# Engineering an antibody Fv against RusA

The target is the crossover junction endodeoxyribonuclease RusA: MRTLDYPVVPVPKPRMTQRDKWQKRPAVMRYRAFCDEVRSRGINLPESDYHVIFVMPMPKSWSKKKQAEMDGKPHQQKPDKDNLEKALLDAIFDDDSRIWDGRVSKVWGTIGMITVRLPE

The starting Fv, numbered sequentially along each chain, is: VH: EVQLVQSGAEVKKPGESLKISCKGSGYDFTYYSIGWVRQMPGKGLEWMGIILPYDSSTRYSPSFQGQVTISADKSISTAYLQWSSLKASDTAMYYCARGHYFSFGAGGYQYWGQGTLVTVSS VL: QSVLTQPPSVSGAPGQRVTISCTGSSSFNYGDPLFHWYQQLPGTAPKLLIYGNDYRPSGVPDRFSGSKSGTSASLAITGLQSEDEADYYCQSGLNPDSDIVFGGGTKLTVL

Co-folded model of the target and the binder:
């Protein structure tokens, strides 16, 4: 497996409305900025056999003891894993209907990151 | 607590082989990468490469590709740095450091081993 | 060619503020870079001092702070103390292949 670290905070795809073509809602603007960053870094995936790990930054309000405990543990709250994957796939592909296989994990970490693992 | 404990100092001659070790404890060794960093006497830190024990995936700095071998044995929570033929210029302090969950060192190295001094002289 | 350039040395008197720069070269342009800082006391292993540009790990005094501007980073130390005399290294990534680069290091002398 080949491992690629991208220091990009994962962002979920928001629910898009027709108004979003003209309006600058914060969630939509953050999603568009995320897509631009993904493209500018050349983040890419094959149509199958990838493992994407979304590292969600731990809240700074957590105690240092809590952060040490939770580092690397499953992130089991919003945003949803599939919304994070959807945002990434939409940033990479014009047509993500061709993606048919992939592993996705969502975990807590000290820094927001997208790690991509690929077959060699 | 998280600890990285390295093997002891080595005194070698040019042409000899060497394998030094870094044993991780206090965390699940399998899922956190181990990077190797060289510090030549009086010089700065140089990144050599990194391994994720989960599947032994590795990445080498271009400066060290083909010069060393990085490996891990997750059954004993140990990473290795290995030379097939040492040179005098390999005289340095060698550190191991732990990265983040399933990632390489882009998030920084949170924990460091104590270092292994390797001296190569004729 | 060094990708991350630090001044070789800086100095200050006790109680003063010093800054240490870390400047990315023109070949260092990989999106929105993330910088980390390490302190290395004489005869010891490096210790993580600042991560993610401006966060302090547990046990690091708040007189240490980090900041970033584009492809450059800065470490600030206020209320300088004699135990702050050490070597300081910045670190970032080079490319999507997860390559790591350290700056050349800065020796801080407390006068």
């Amino acid at each position: 497996m080949r491992t690629l670290d991208y220091p990009v905070v994962p962002v979920p795809k928001p629910r898009m409305t027709q108004r979003d073509k003209w309006q600058k809602r914060p969630a939509v603007m953050r999603y568009r900025a995320f897509c631009d960053e993904v493209r500018s870094r050349g983040i890419n995936l094959p149509e199958s056999d990838y493992h994407v790990i979304f590292v969600m930054p731990m809240p700074k309000s957590w105690s240092k003891k809590k952060q040490a405990e939770m580092d690397g543990k499953p992130h089991q709250q919003k945003p949803d894993k599939d919304n994070l994957e959807k945002a990434l796939l939409d940033a990479i592909f014009d047509d993500d209907s061709r993606i048919w296989d992939g592993r996705v994990s969502k975990v807590w970490g000290t820094i927001g990151m997208i790690t991509v693992r690929l077959p060699e | 607590e998280v600890q990285l404990v390295q093997s002891g100092a080595e005194v070698k001659k040019p042409g000899e082989s060497l394998k030094i070790s870094c044993k991780g404890s206090g965390y699940d060794f399998t899922y956190y990468s181990i990077g190797w960093v060289r510090q030549m006497p009086g010089k700065g830190l140089e990144w050599m490469g990194i391994i994720l024990p989960y599947d032994s995936s590795t990445r080498y700095s271009p400066s060290f590709q083909g010069q060393v071998t990085i490996s891990a044995d997750k059954s004993i929570s140990t990473a290795y740095l290995q030379w097939s033929s040492l040179k005098a210029s390999d005289t340095a302090m060698y550190y191991c450091a732990r990265g983040h969950y399933f990632s390489f060192g882009a998030g920084g190295y949170q924990y460091w081993g104590q270092g292994t001094l390797v001296t190569v002289s004729s | 060619q060094s990708v991350l350039t630090q001044p070789p040395s800086v100095s200050g008197a006790p109680g003063q503020r010093v800054t240490i720069s870390c400047t990315g070269s023109s070949s260092f342009n990989y999106g929105d870079p993330l910088f980390h800082w390490y302190q290395q006391l004489p005869g010891t292993a490096p210790k993580l001092l600042i991560y993610g540009n401006d966060y302090r790990p547990s046990g690091v005094p708040d007189r240490f702070s980090g900041s970033k501007s584009g492809t450059s980073a800065s470490l600030a130390i206020t209320g300088l103390q004699s135990e702050d005399e050490a070597d300081y290294y910045c670190q970032s990534g080079l490319n999507p292949d997860s390559d790591i680069v350290f700056g050349g290091g800065t020796k801080l002398t407390v006068l």

All structures and effects on binding described here come from computation and not from experiment.

## Design 1: VH F102→Y and VH Q110→G

Following VH F102→Y and VH Q110→G, both in CDR-H3, predicted binding to the target is reduced. In the starting Fv, VH F102 lies against target H51, I53 and R117, while VH Q110 only grazes target T110. The variant cannot be placed reliably on the target, so its contacts are unknown. The added hydroxyl may fit poorly, or glycine may loosen the loop. The starting Fv remains the parent sequence, on which the next substitution is made.

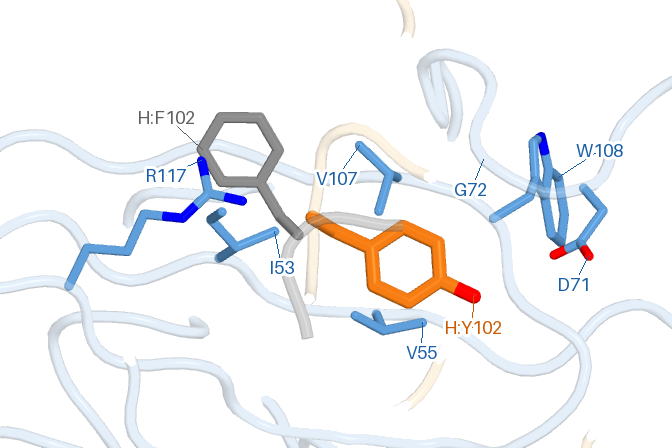
VH F102→Y is shown with the old side chain in gray, the new one in orange and target residues, including I53, V107 and R117, in blue. Each close-up shows one of several predicted models, with close polar atoms joined by dashes; only those that persist from model to model count as bonds in the text.

## Design 2: VL D97→E

Applied to this binder, VL D97→E in CDR-L3 is predicted to be beneficial for binding. Like the aspartate, the glutamate forms a salt bridge with target R2 and rests against target L4. Nearby, VL P96 gains a backbone-to-backbone hydrogen bond with target D5, while VL S98 loses its bond to that backbone. The extra methylene may let the loop settle differently while preserving the charge pair. This design becomes the parent sequence.

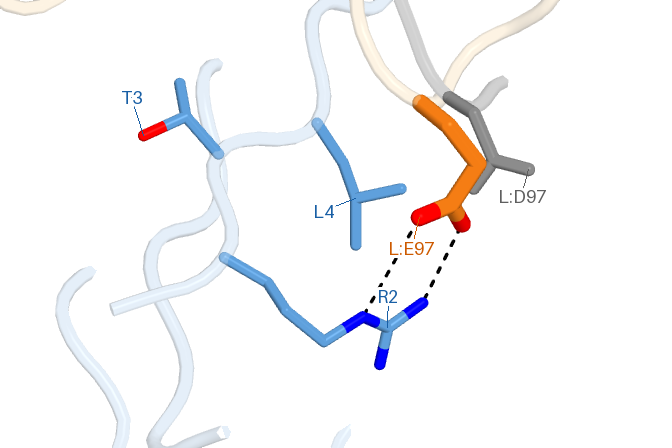
VL D97→E is shown with target R2, T3 and L4.

## Design 3: VH F102→N

The binder with VH F102→N is a weaker predicted hit than the parent sequence. Phenylalanine spans target H51, I53 and R117, whereas asparagine reaches only I53, and neighboring VH Y101 loses its own contact with that residue. A small polar amide probably covers this patch of strands less well than an aromatic ring. The phenylalanine is retained.

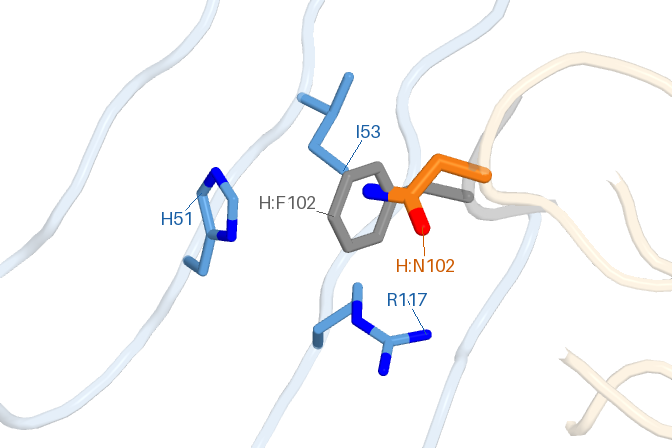
VH F102→N is shown with target H51, I53 and R117.

## Design 4: VH D55→R and VH S57→M

Following VH D55→R and VH S57→M in CDR-H2, modelled binding is reduced. In the parent sequence, VH D55 touches target M1 and forms a salt bridge with target R117, to which VH S57 hydrogen-bonds. Neither replacement holds a stable contact, and the Fv shifts on the target. A positive charge and a hydrophobic side chain both seem poor partners for an arginine, although their effects cannot be separated. Neither is kept.

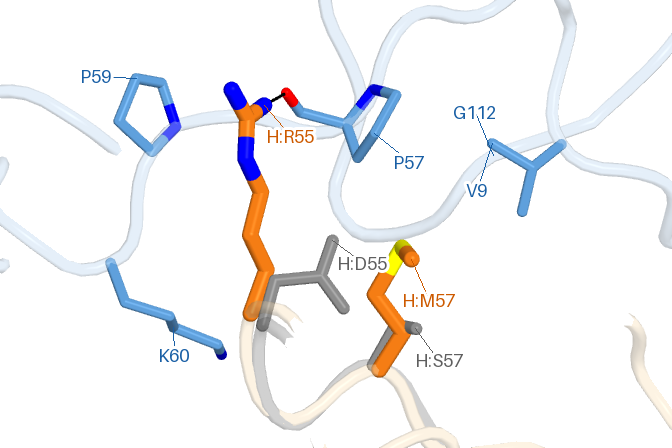
VH D55→R and VH S57→M are shown with target V9, P57, P59, K60 and G112, the old binder superimposed on the new pose.

## Design 5: VH D55→E and VL S58→N

Applied together, VH D55→E and VL S58→N are predicted to be detrimental to binding. VL N58 in CDR-L2 lies against target K64, as the serine does. VH E55, however, gives up target M1 and R117 to pair with target R103. The Fv moves, gaining a salt bridge from VH R59 to target E120 but losing the packing of VH Y101 on target I53 and V107. Side-chain length may therefore matter as well as charge at VH 55, though the VL substitution could contribute. The parent sequence stands.

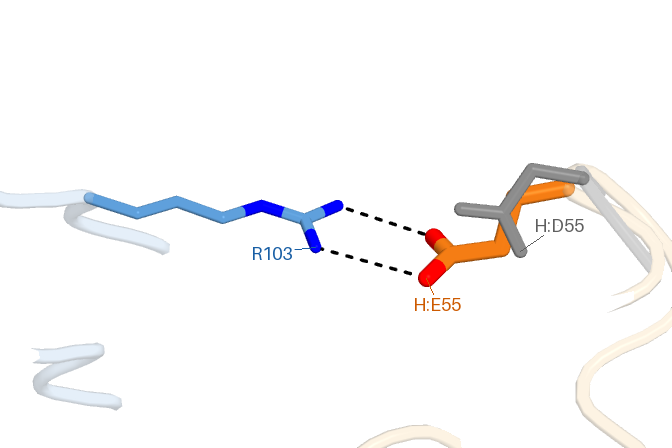
VH D55→E is shown with target R103, the old binder superimposed on the new pose.

## Design 6: VH Y54→W and VH D55→T

With VH Y54→W and VH D55→T, the binder is a far weaker predicted hit than the parent sequence. These CDR-H2 substitutions remove the tyrosine that hydrogen-bonds to target R103 and the carboxylate that pairs with target R117. No dependable structure emerges for the complex, so the loss of these arginine partners is only a plausible explanation. Both substitutions are discarded.

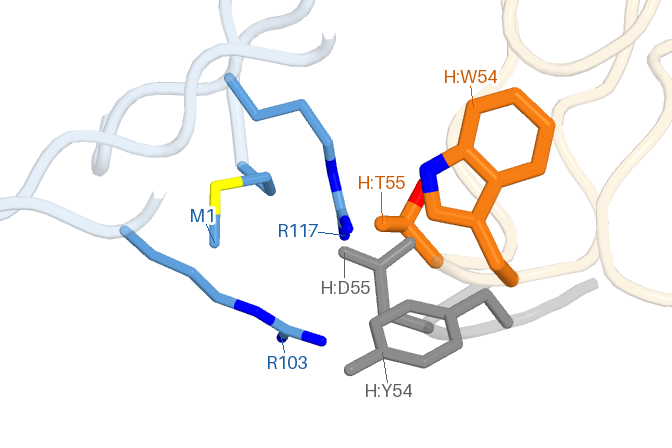
VH Y54→W and VH D55→T are shown with target M1, R103 and R117.

## Design 7: VH R98→Q and VL S98→R

Following VH R98→Q in CDR-H3 and VL S98→R in CDR-L3, computed binding is reduced. The VH glutamine forfeits a salt bridge with target D71 and finds no lasting partner. At VL 98, a hydrogen bond to the backbone of target T3 gives way to packing on target D5 and a bond to its backbone. The lost charge pair may outweigh these gains, but neither substitution is tested alone. The parent sequence is unchanged.

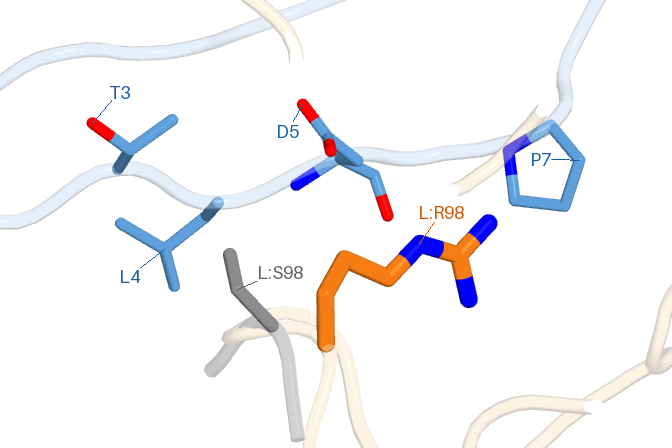
VL S98→R is shown with target T3, L4, D5 and P7.

## Design 8: VH S57→W and VL E97→F

In this binder, VH S57→W and VL E97→F are predicted to be strongly detrimental to binding. In the parent sequence, VH S57 hydrogen-bonds to target R117, and VL E97 pairs with target R2 while touching L4. The variant's position on the target is uncertain. Bulky aromatics probably suit these arginine-facing sites poorly, though either could account for most of the effect. Neither is carried forward.

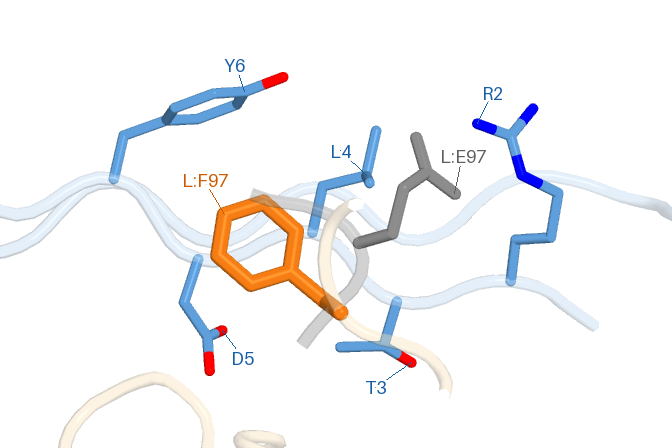
VL E97→F is shown with target R2 through Y6.

## Design 9: VL P96→V

The binder with VL P96→V is a weaker predicted hit than the parent sequence. This CDR-L3 proline sits against target Y6 and shares a backbone hydrogen bond with target D5. Valine merely brushes target L4, and VL E97 loses its packing there. Because the proline ring restricts the backbone, it may hold the loop in a shape that matches the target's N-terminal strand. The proline stays.

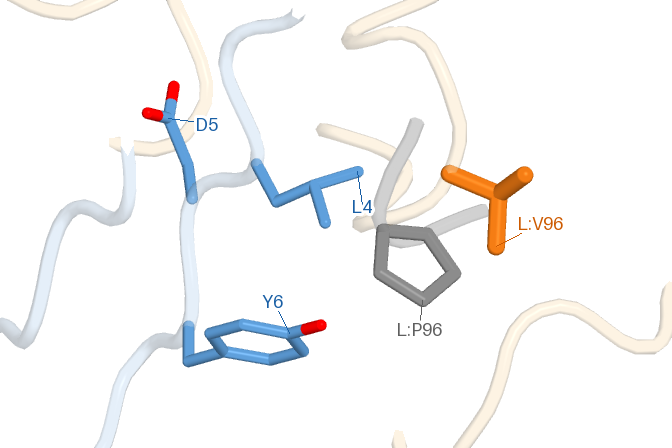
VL P96→V is shown with target L4, D5 and Y6.

## Design 10: VH F104→L and VH Q110→K

Following VH F104→L and VH Q110→K in CDR-H3, predicted binding is enhanced. Leucine keeps the packing against target T3, though not the backbone hydrogen bond to target D5. Lysine exchanges a marginal contact with target T110 for one with target A68. Elsewhere, VL Y55 leaves target K60 to engage Q67 and T110. The substituted residues' own contacts do not explain the gain, which may reflect this wider adjustment. Both substitutions enter the parent sequence.

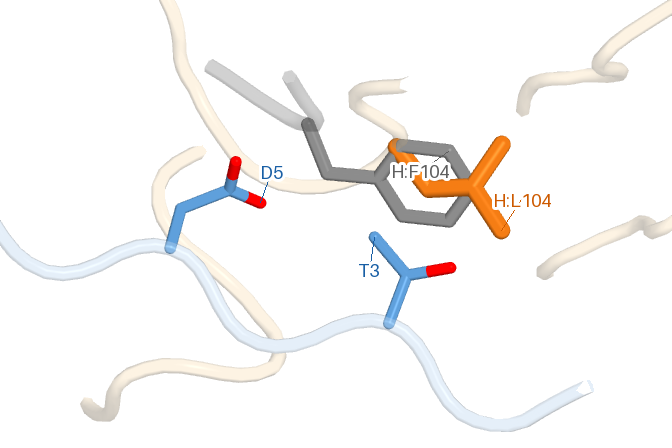
VH F104→L is shown with target T3 and D5.

## Design 11: VH H100→D

Applied to the new parent sequence, VH H100→D is predicted to be detrimental to binding. Neither residue contacts the target consistently from this CDR-H3 position, so the effect is probably indirect. Hydrogen bonds from VH Y32 to target G72 and from VH G105 to target D5 disappear, while VH L104 gains one to D5, suggesting a rearranged loop. This design is set aside.

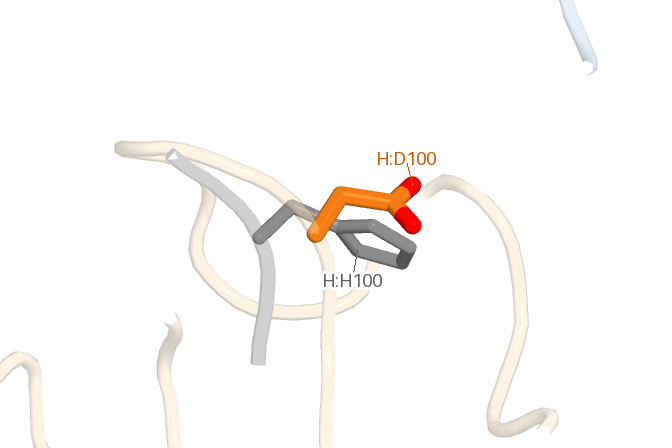
VH H100→D is shown with no target residue near enough to draw.

## Design 12: VH Y109→F

The binder with VH Y109→F is predicted to be a hit comparable to the parent sequence. Neither ring makes a persistent target contact from this CDR-H3 position, which may be why removing the hydroxyl matters little. The tyrosine is retained.

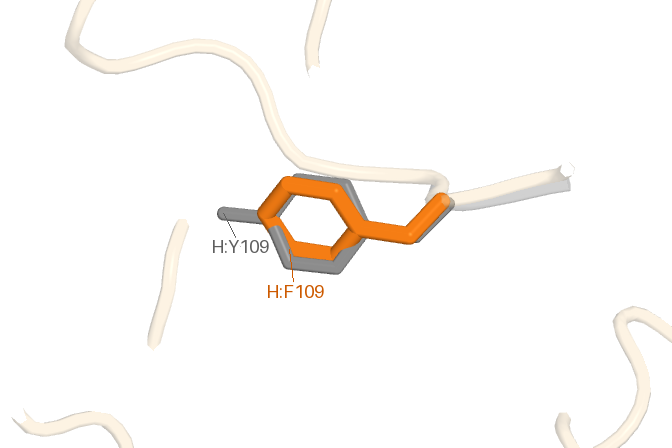
VH Y109→F is shown with no target residue within drawing range.

## Design 13: VH F102→W and VH S103→N

Following VH F102→W and VH S103→N, predicted binding is greatly reduced. Tryptophan still meets target I53 and R117 but misses H51. Asparagine replaces the serine's hydrogen bond to target D5 with glancing contacts to D5 and M113. Despite some gains elsewhere, the bonds from VH G105 to target D5 and from VH S57 to target R117 also vanish. One or both larger side chains may disturb a closely fitted stretch of CDR-H3. Neither is adopted.

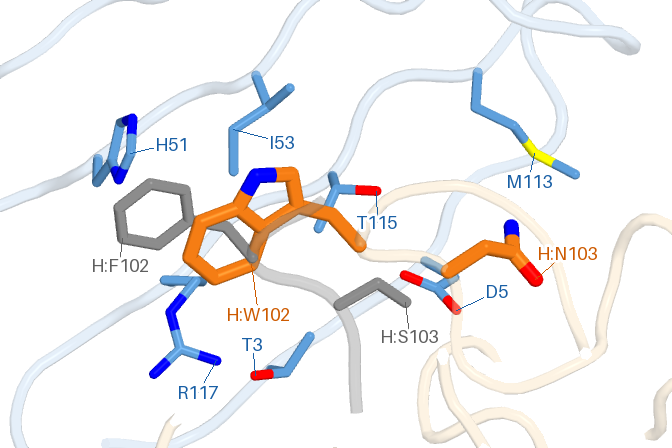
VH F102→W and VH S103→N are shown with target residues including D5, H51, I53, M113 and R117.

## Design 14: VH H100→D and VH A106→N

Applied together, VH H100→D and VH A106→N are predicted to be beneficial for binding. Where alanine only skims target D5 and M113, VH N106 packs against M113. VH D100, unlike the unengaged histidine, approaches target D71, a potentially repulsive pairing that a new salt bridge from VH K110 to D71 may offset. Design 11 makes VH H100→D alone in the same parent sequence, so the reversal traces to VH A106→N, at least alongside the aspartate. Both substitutions are kept.

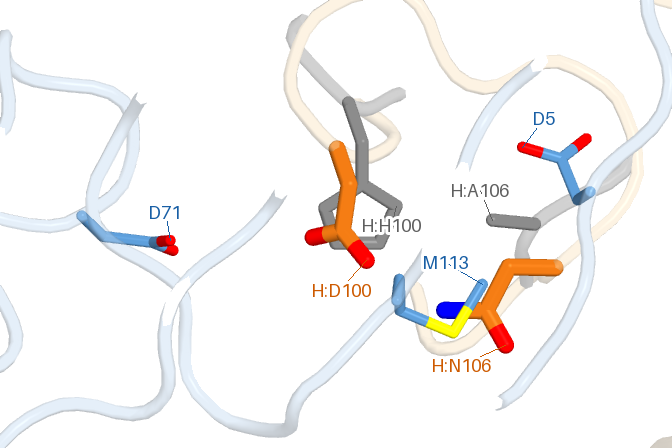
VH H100→D and VH A106→N are shown with target D5, D71 and M113.

## What RusA wants from a binder

Design 14 is the best overall, with far better predicted binding than the starting Fv. It carries VL D97→E together with VH H100→D, F104→L, A106→N and Q110→K.

Its sequence is: VH: EVQLVQSGAEVKKPGESLKISCKGSGYDFTYYSIGWVRQMPGKGLEWMGIILPYDSSTRYSPSFQGQVTISADKSISTAYLQWSSLKASDTAMYYCARGDYFSLGNGGYKYWGQGTLVTVSS VL: QSVLTQPPSVSGAPGQRVTISCTGSSSFNYGDPLFHWYQQLPGTAPKLLIYGNDYRPSGVPDRFSGSKSGTSASLAITGLQSEDEADYYCQSGLNPESDIVFGGGTKLTVL

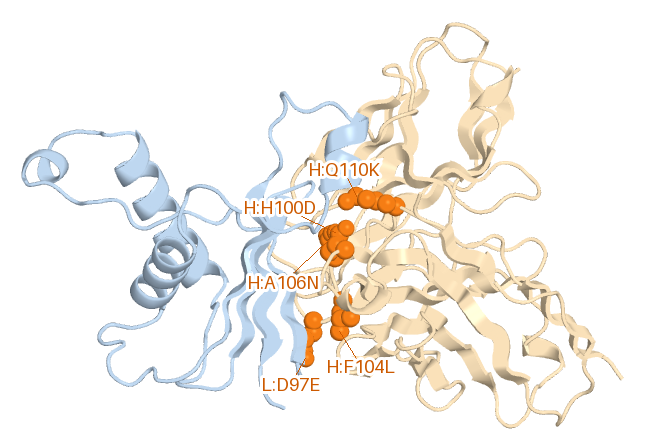
The final complex is shown with the target in pale blue, the binder in pale orange and the substituted side chains as orange spheres.

The predictions favor an aromatic center in CDR-H3, with VH F102 on target H51, I53 and R117, and VH Y101 on target I53, G72 and V107. Along the target's N-terminal strand, they favor glutamate at VL 97 opposite R2, proline at VL 96, and hydrogen bonds from VH 103–105 to D5. Asparagine at VH 106 is favored against target M113 in the presence of VH D100, while VH L104 and K110 are supported only as a pair.

Around this center, the models favor polar or oppositely charged partners: VH Y54 for target R103, VH D55 for target R117, and a basic residue for target D71. They argue against asparagine at VH 102, valine at VL 96, and VH D100 without VH N106. On the less certain evidence of paired substitutions, they also disfavor enlarging VH F102, replacing VH D55, or placing bulky hydrophobic side chains at VH 57 and VL 97.